# Fitting a small β-sheet binder to a WXG100 protein

A tryptophan sits in the loop between two helices of our target, a WXG100 family type VII secretion target from Dermacoccus. Its broad indole ring is the landmark of the site, while the neighbouring helices offer a mix of aromatic, aliphatic and polar side chains.

The target sequence is: MSSLADDIRAQARVARTVGTSLSTTASNTRTKITTMHWKSTSADFCRQKLTEFTRIMDQRSADAHALAAKIDAHAASVESRVDTIEAIAGLPGRVADAVTGPPAQSRPIPTEAIRGGAAW

The binder is a 68-residue miniprotein built from five β-strands, and it starts as: SIVEREITTEEEPGLVIEIERTTDENGNITMELRVRKKGKDKYIIVMTVNIDANTGAVTTTLEYDDDD

Computed backbone of the complex, before any changes:
């Protein structure tokens, strides 16, 4: 059973998976470039463009990791607010109900809101 | 269906380089590098990277034609 913060952290793990996979793919592509049996003048230029493409992959990897960190920070903020609401609700129930509302609902953040922060 | 497409095209003496990124309605991303000789339809290199928006899984393909 996951808390709201844990649900949010699950989305950070997806972003990290993307980041790690892109970095691994970029590294594997660089290795492939150096081992290719391709000796023409066109080959050298194409290797240069493949290398540029691996830099784009590394940039997207960095972007995915940055997104994951922002999502984790959001999860920590949500967790702190839930803990505060639960502490208040544990003191005089009638007063807490009149002043604050029920404890925060466990509700996943929509994927679109999280992806909007990615700047993809 | 495709909801976002970005294409960058470079021309060099004799070559055309295309870099394309698309995002579909589910958020899946495709990044592709394509290189061909100017005036030809056949690509010398095609590298494709697909990203699954729900799992984060990345798959890649790289094809090249060993020409002179």
């Amino acid at each position: 059973m996951s808390s709201l913060a844990d649900d949010i952290r699950a989305q950070a793990r997806v972003a990290r998976t993307v980041g790690t996979s892109l970095s691994t793919t970029a590294s594997n592509t660089r290795t492939k470039i150096t081992t290719m049996h391709w000796k023409s003048t066109s080959a050298d230029f194409c290797r240069q463009k493949l290398t540029e493409f691996t830099r784009i992959m590394d940039q997207r990897s960095a972007d995915a990791h940055a997104l994951a960190a922002k999502i984790d920070a959001h999860a920590a903020s949500v967790e702190s607010r839930v803990d505060t609401i639960e502490a208040i609700a544990g003191l005089p129930g009638r007063v807490a109900d009149a002043v604050t509302g029920p404890p925060a609902q466990s509700r996943p953040i929509p994927t679109e809101a999280i992806r909007g922060g990615a700047a993809w | 269906s495709i909801v976002e497409r970005e294409i960058t095209t470079e021309e060099e003496p004799g070559l055309v380089i295309e870099i394309e990124r698309t995002t579909d309605e589910n958020g899946n991303i495709t990044m592709e590098l394509r290189v061909r000789k100017k005036g030809k339809d056949k690509y010398i290199i095609v590298m494709t990277v697909n990203i699954d928006a729900n799992t984060g899984a990345v798959t890649t393909t790289l094809e090249y034609d060993d020409d002179d």

Each round makes one or more changes to the best design so far, called the reference, and compares the variant with it. All structures and outcomes here come from a structure prediction model, and none has been tested experimentally.

## Round 1: Ile45Leu

With Ile45Leu, on the binder's fourth strand, predicted affinity increases sharply. Both side chains rest against target Trp38, Cys46 and Leu50. Elsewhere, binder Ile44, Leu62 and Asp68 gain contact with target Cys46, Leu50 and Ser40, respectively, while binder Met31 loses target Met57.

Leucine has the same volume as isoleucine but branches farther from the backbone, which may let the surrounding sheet settle more closely. This variant becomes the reference.

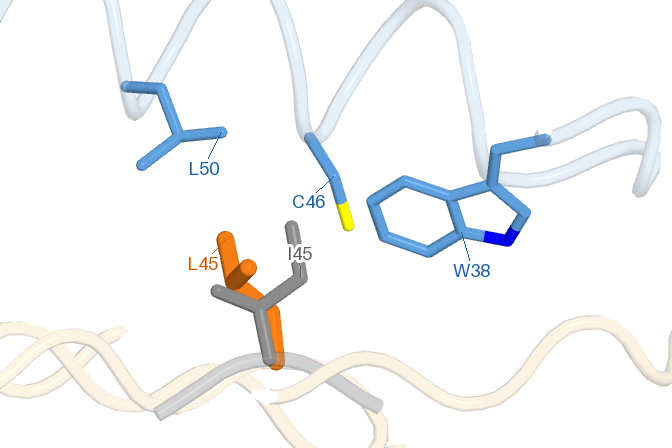
Ile45Leu beside target Trp38, Cys46 and Leu50, with the old side chain in gray, the new one in orange and target residues in blue. In every panel, a dashed line is a polar contact in that particular model; the text goes by what most predictions agree on, which may be fewer bonds.

## Round 2: Val49Leu

Val49Leu, farther along the same strand, leaves predicted affinity about where it was. Valine touches target Met57, and the longer leucine also reaches Thr25 and Phe53. Binder Gly56 gains a backbone hydrogen bond to target Ser21 as well. The added contacts bring no clear benefit, so the reference keeps valine.

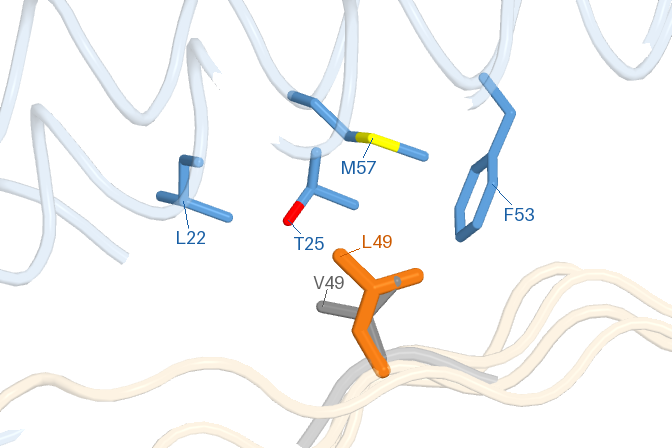
Val49Leu among target Leu22, Thr25, Phe53 and Met57.

## Round 3: Tyr64Val

On the fifth strand, Tyr64Val is predicted to impair binding. Tyrosine lies against Met36 and Trp38 in the target's loop, whereas valine reaches only Trp38. Binder Asp65 also loses its backbone hydrogen bond to that tryptophan, although binder Asp66 gains a hydrogen bond to target Ser40.

The aromatic ring probably covers this loop in a way that a small side chain cannot. Tyrosine stays.

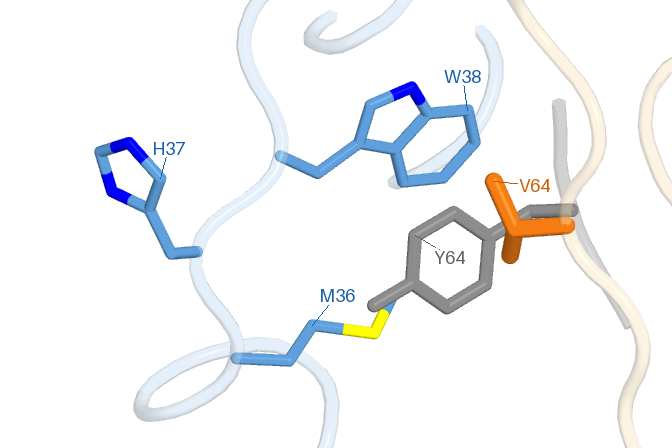
Tyr64Val next to target Met36, His37 and Trp38.

## Round 4: Glu10Phe

Glu10Phe, on the first strand, makes the modelled interaction much weaker. The glutamate forms a salt bridge with target Lys49, though it also lies near the negative charge of target Glu52. Phenylalanine finds no lasting contact with the target at all. The salt bridge seems to be worth more than any relief from repulsion, and the change is dropped.

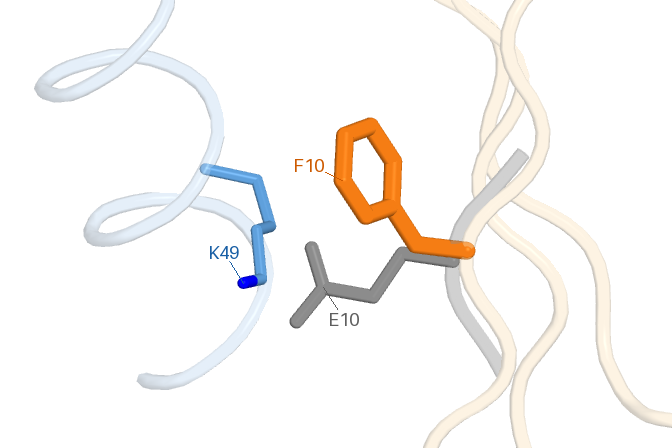
Glu10Phe with target Lys49.

## Round 5: Met31Ile and Tyr64Glu

A design carrying Met31Ile and Tyr64Glu is far less likely to bind, by the model. In the reference, Met31 on the binder's third strand meets target Phe53 and Arg60, while binder Tyr64 covers target Met36 and Trp38.

The model cannot place the variant reliably, so its contacts are unknown. Either the shorter, branched side chain or the new charge could be responsible, and this round cannot separate them. Neither is kept.

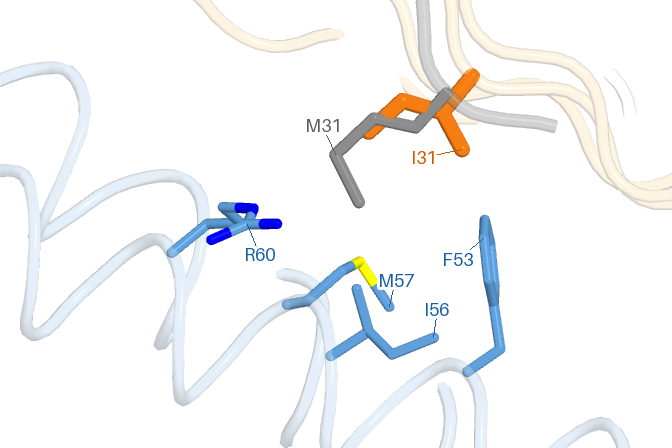
Met31Ile near target Phe53, Ile56, Met57 and Arg60.

## Round 6: Leu33Met

After Leu33Met on the third strand, predicted affinity decreases steeply. Methionine touches the same target residues as leucine, namely Lys49, Leu50 and Phe53, and binder Glu12 even gains a salt bridge to that lysine.

These contacts do not explain the loss. One possibility is that leucine's compact, branched shape fits here more closely than a flexible, linear chain. The reference stands.

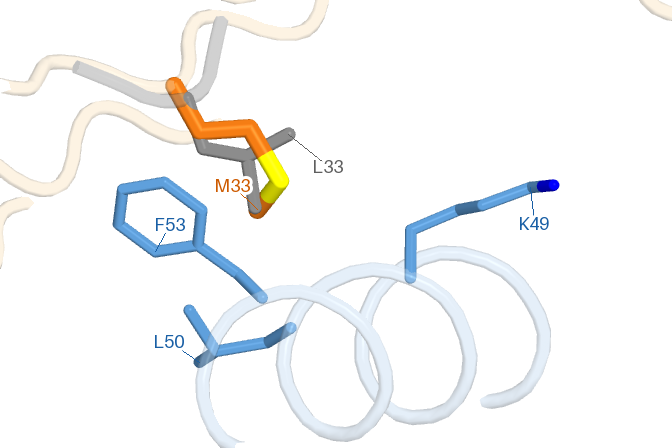
Leu33Met against target Lys49, Leu50 and Phe53.

## Round 7: Glu12Phe and Met47Val

Together, Glu12Phe and Met47Val are predicted to impair binding severely. Binder Glu12, on the first strand, normally lies against target Phe45. Binder Met47, on the fourth, extends among target Thr29, Leu50, Phe53 and Met57.

No dependable arrangement of the complex emerges for the variant. Valine may be too short to fill methionine's largely hydrophobic niche, but the change at position 12 could matter as much. Both are discarded.

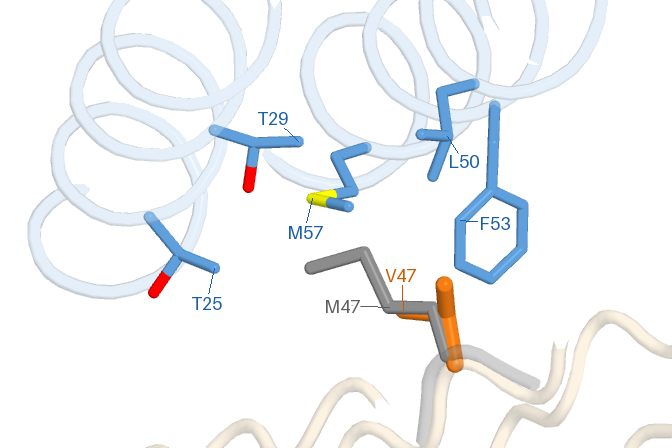
Met47Val, with the variant overlaid on the earlier design's pose, among target Thr25, Thr29, Leu50, Phe53 and Met57.

## Round 8: Glu10Trp and Glu12Val

When Glu10Trp and Glu12Val are combined, the modelled interaction gets much weaker. The original glutamates meet target Lys49 and Phe45, respectively, but the variant's position on the target is too uncertain to read. Neither replacement can form a salt bridge, which fits the suggestion from round 4 that negative charge is useful here, without showing which change costs more. Both glutamates remain.

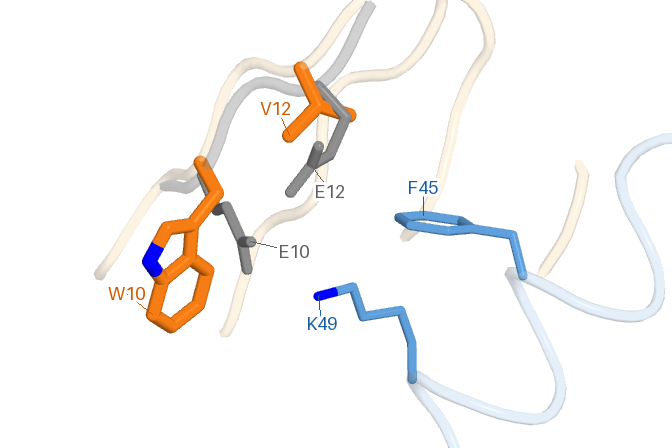
Glu10Trp and Glu12Val near target Phe45 and Lys49, with the variant superimposed on the earlier design's pose.

## Round 9: Leu33Phe

Leu33Phe brings a large decrease in predicted affinity. The ring retains leucine's contacts with target Lys49, Leu50 and Phe53. Around it, however, binder Ile44 and Leu45 lose target Cys46, and binder Leu62 loses target Leu50.

The bulkier side chain may prop the sheet away from the helix. As with methionine, being hydrophobic appears insufficient without a matching shape, and leucine is retained.

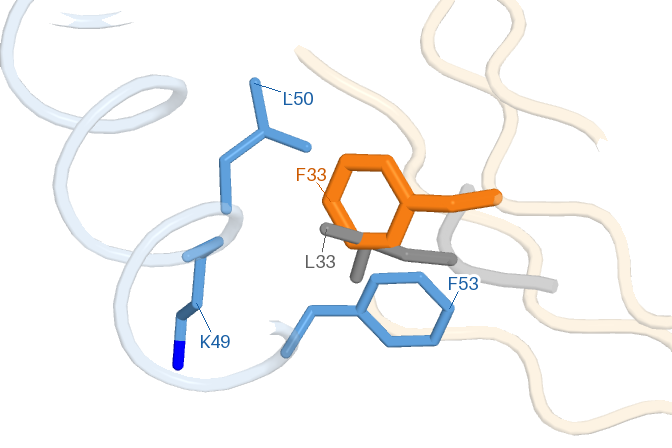
Leu33Phe alongside target Lys49, Leu50 and Phe53.

## Round 10: Asp68His

Asp68His, at the binder's C-terminus, makes the design less likely to bind, by the model. Aspartate nestles against target Ser40 and Thr41, hydrogen bonding to both the backbone and the side chain of Thr41. Histidine only grazes Ser40.

A small carboxylate is well suited to accepting hydrogen bonds from a loop's amide and hydroxyl groups, and their loss plausibly explains the result. The reference keeps aspartate.

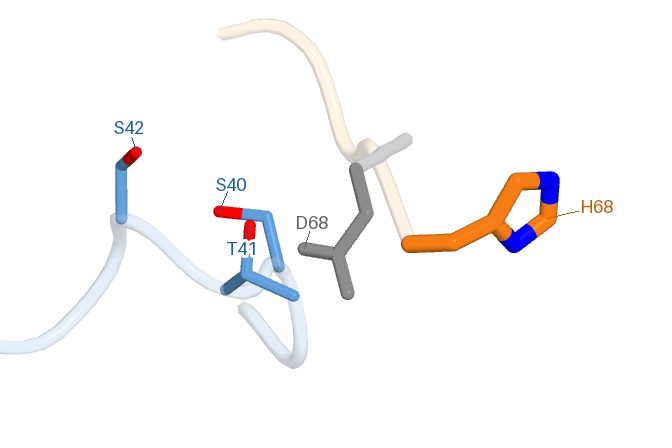
Asp68His by target Ser40, Thr41 and Ser42.

## Round 11: Glu12Pro

Glu12Pro is predicted to impair binding greatly. Proline still touches target Phe45, as glutamate does, so the contacts offer no explanation. The cause may lie in the lost charge or in the backbone, since proline lacks an amide hydrogen and tends to disturb β-strands. The change is set aside.

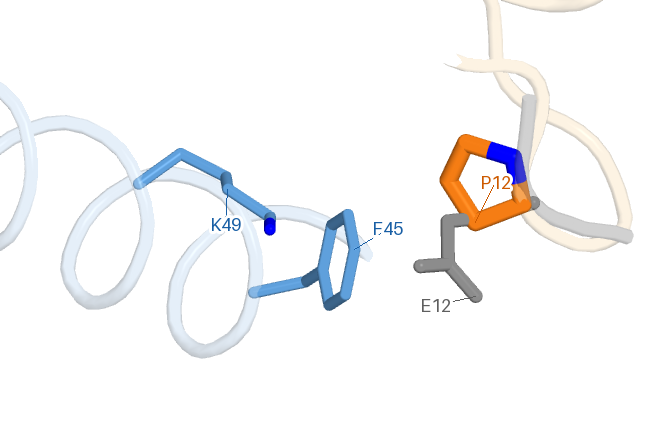
Glu12Pro beside target Phe45 and Lys49.

## Round 12: Thr60Leu and Tyr64Thr

Pairing Thr60Leu with Tyr64Thr on the fifth strand leaves the modelled interaction far weaker. At binder position 60, leucine keeps target Thr25 and adds Thr29 and Met57. At position 64, threonine keeps target Trp38 but loses Met36. Binder Leu33 also parts from target Lys49 and Leu50, while binder Glu10 is no longer close to target Glu52.

The sheet may be shifting at the expense of its central contacts, though neither change can be blamed alone. The reference is unchanged.

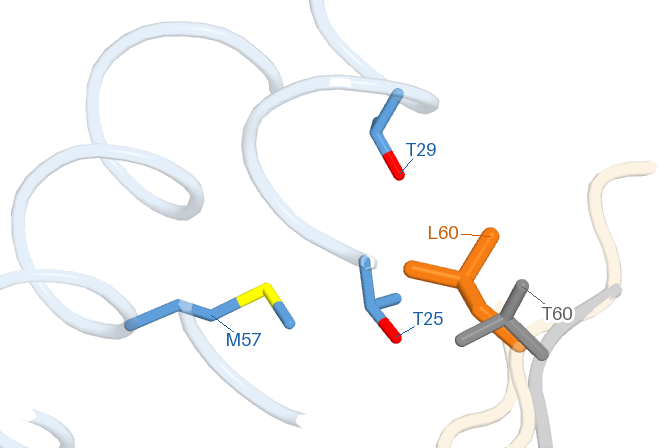
Thr60Leu with target Thr25, Thr29 and Met57, the old binder overlaid on the new pose.

## Round 13: Leu33Pro

With Leu33Pro, the design is much less likely to bind, by the model. Proline holds on to target Phe53 but loses Lys49 and Leu50. Binder Leu45 and Met47 also lose target Cys46 and Leu50, respectively.

Binder Tyr64 gains a hydrogen bond to the backbone of target His37, and binder Glu10 moves clear of target Glu52, but these evidently do not compensate. Proline probably underfills the space and distorts the strand, so leucine stays again.

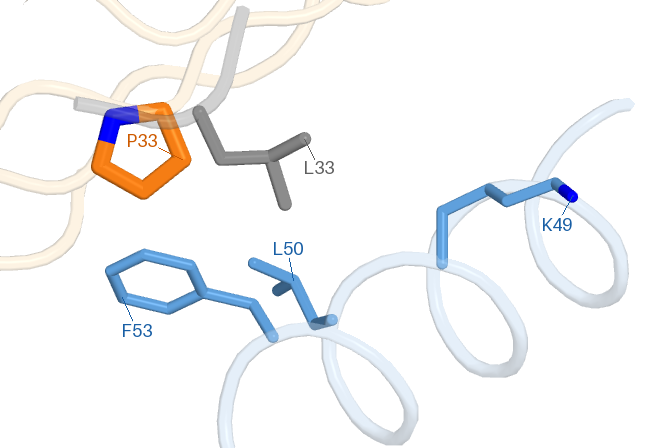
Leu33Pro facing target Lys49, Leu50 and Phe53.

## Round 14: Glu32Gly

Glu32Gly, on the third strand, has no appreciable effect on predicted affinity. Glutamate and glycine alike only brush target Phe53. Side chains alternate between the faces of a strand, so this one probably points away from the interface that binder Met31 and Leu33 occupy. The change is not carried forward.

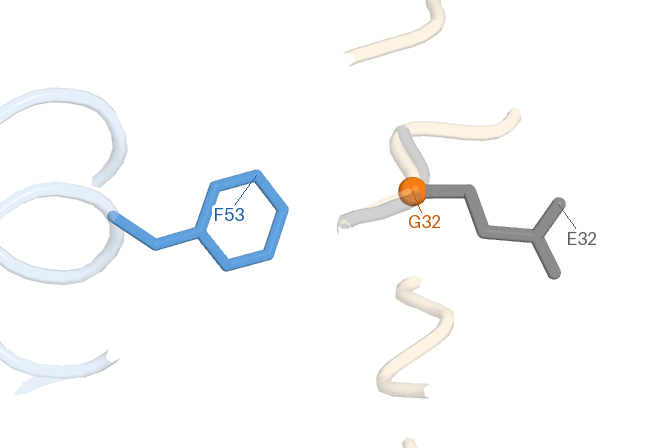
Glu32Gly near target Phe53.

## Round 15: Tyr64Glu

Tyr64Glu on its own decreases predicted affinity drastically. Tyrosine's ring no longer covers target Met36 and Trp38, and the model finds no trustworthy placement for the binder. A charged carboxylate is presumably a poor partner for these nonpolar side chains.

This change is enough to produce a loss like that in round 5, although the effect of Met31Ile alone remains unknown. The reference keeps tyrosine.

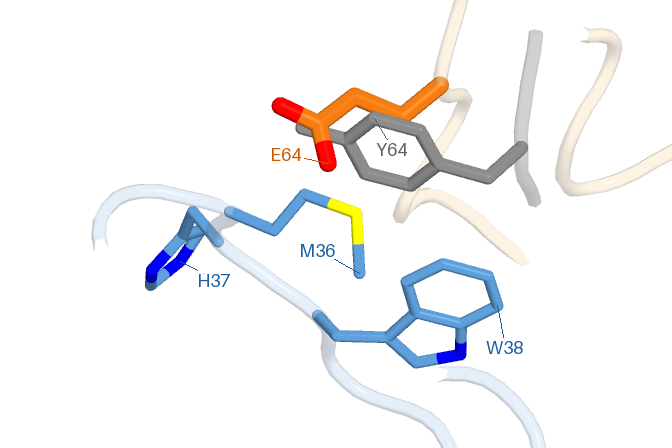
Tyr64Glu beside target Met36, His37 and Trp38.

## Round 16: Ile17Thr

Ile17Thr, on the second strand, is predicted to improve binding. Isoleucine touches target Phe45 and Lys49, while threonine keeps only Lys49. Meanwhile, binder Val35 gains contact with both of those target residues.

The smaller side chain may make room for Val35 to approach the helix, and its hydroxyl may suit the charged surroundings of the lysine. This variant becomes the reference, carrying Leu45 and Thr17.

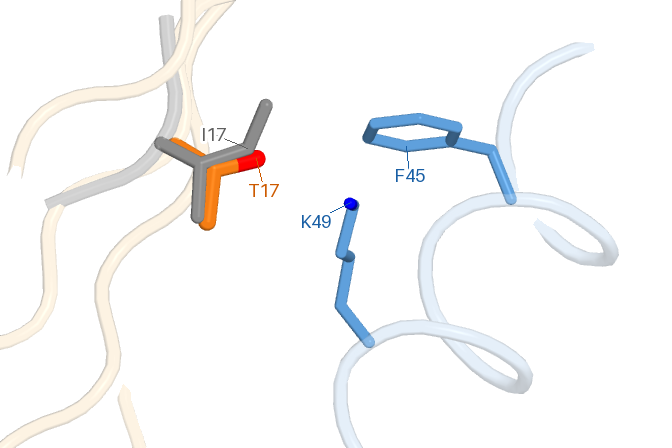
Ile17Thr next to target Phe45 and Lys49.

## Round 17: Leu15His and Thr60Ser

With Leu15His and Thr60Ser, the modelled interaction gets stronger. On the second strand, histidine preserves leucine's contact with target Phe45 and also reaches target Ser42, forming a hydrogen bond. On the fifth, serine only skims target Thr25, where threonine sat more snugly. Binder Glu12 gains a salt bridge with target Lys49.

Histidine's polar ring seems a natural match for neighbouring aromatic and hydroxyl groups, but the changes arrive together and neither can take sole credit. Both are kept.

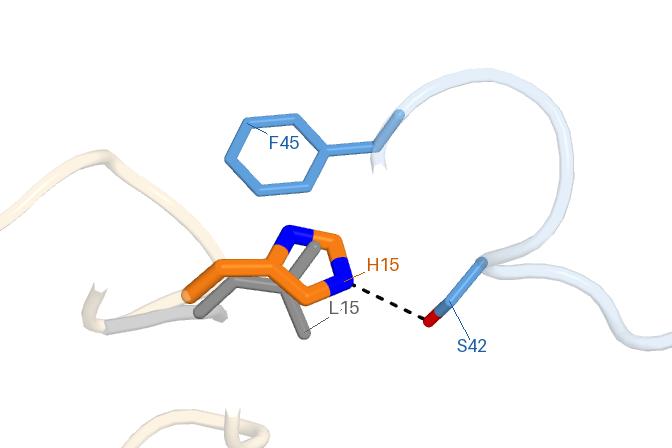
Leu15His with target Ser42 and Phe45.

## The resulting design

The round 17 variant is the best overall, combining Ile45Leu, Ile17Thr, Leu15His and Thr60Ser. Its predicted affinity is far higher than that of the start, and its interface is modelled with confidence.

Its sequence is: SIVEREITTEEEPGHVTEIERTTDENGNITMELRVRKKGKDKYILVMTVNIDANTGAVTSTLEYDDDD

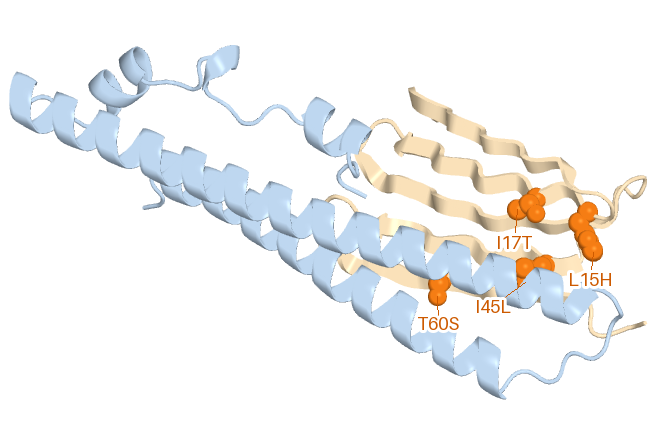
The whole final complex, with the target in pale blue, the binder in pale orange and side chains that differ from the start as orange spheres.

## What this target wants from a binder

The predictions favor a closely fitted hydrophobic centre. Binder Leu33, Leu45 and Met47 surround target Leu50 and between them reach Trp38, Cys46, Phe53 and Met57, while binder Ile51 and Val58 extend the patch to target Leu22. Shape appears to matter greatly: leucine is strongly preferred to isoleucine at binder position 45, and to methionine, phenylalanine or proline at position 33.

At the target's loop, the model favors an aromatic ring supported by hydrogen bonds. Binder Tyr64 covers target Met36 and Trp38, binder Asp65 makes a backbone hydrogen bond to that tryptophan, and binder Asp68 engages target Thr41.

Around target Phe45 and Lys49, the preference is for a more polar edge. Binder Glu10 and Glu12 pair with the lysine, a small threonine suits position 17, and histidine fits at position 15, though it is tested only alongside Thr60Ser.

The predictions argue against proline at binder positions 12 and 33, small or acidic replacements for binder Tyr64, and trading the salt-bridging glutamates for hydrophobic residues. Extra bulk that merely adds contacts is no guarantee of higher predicted affinity.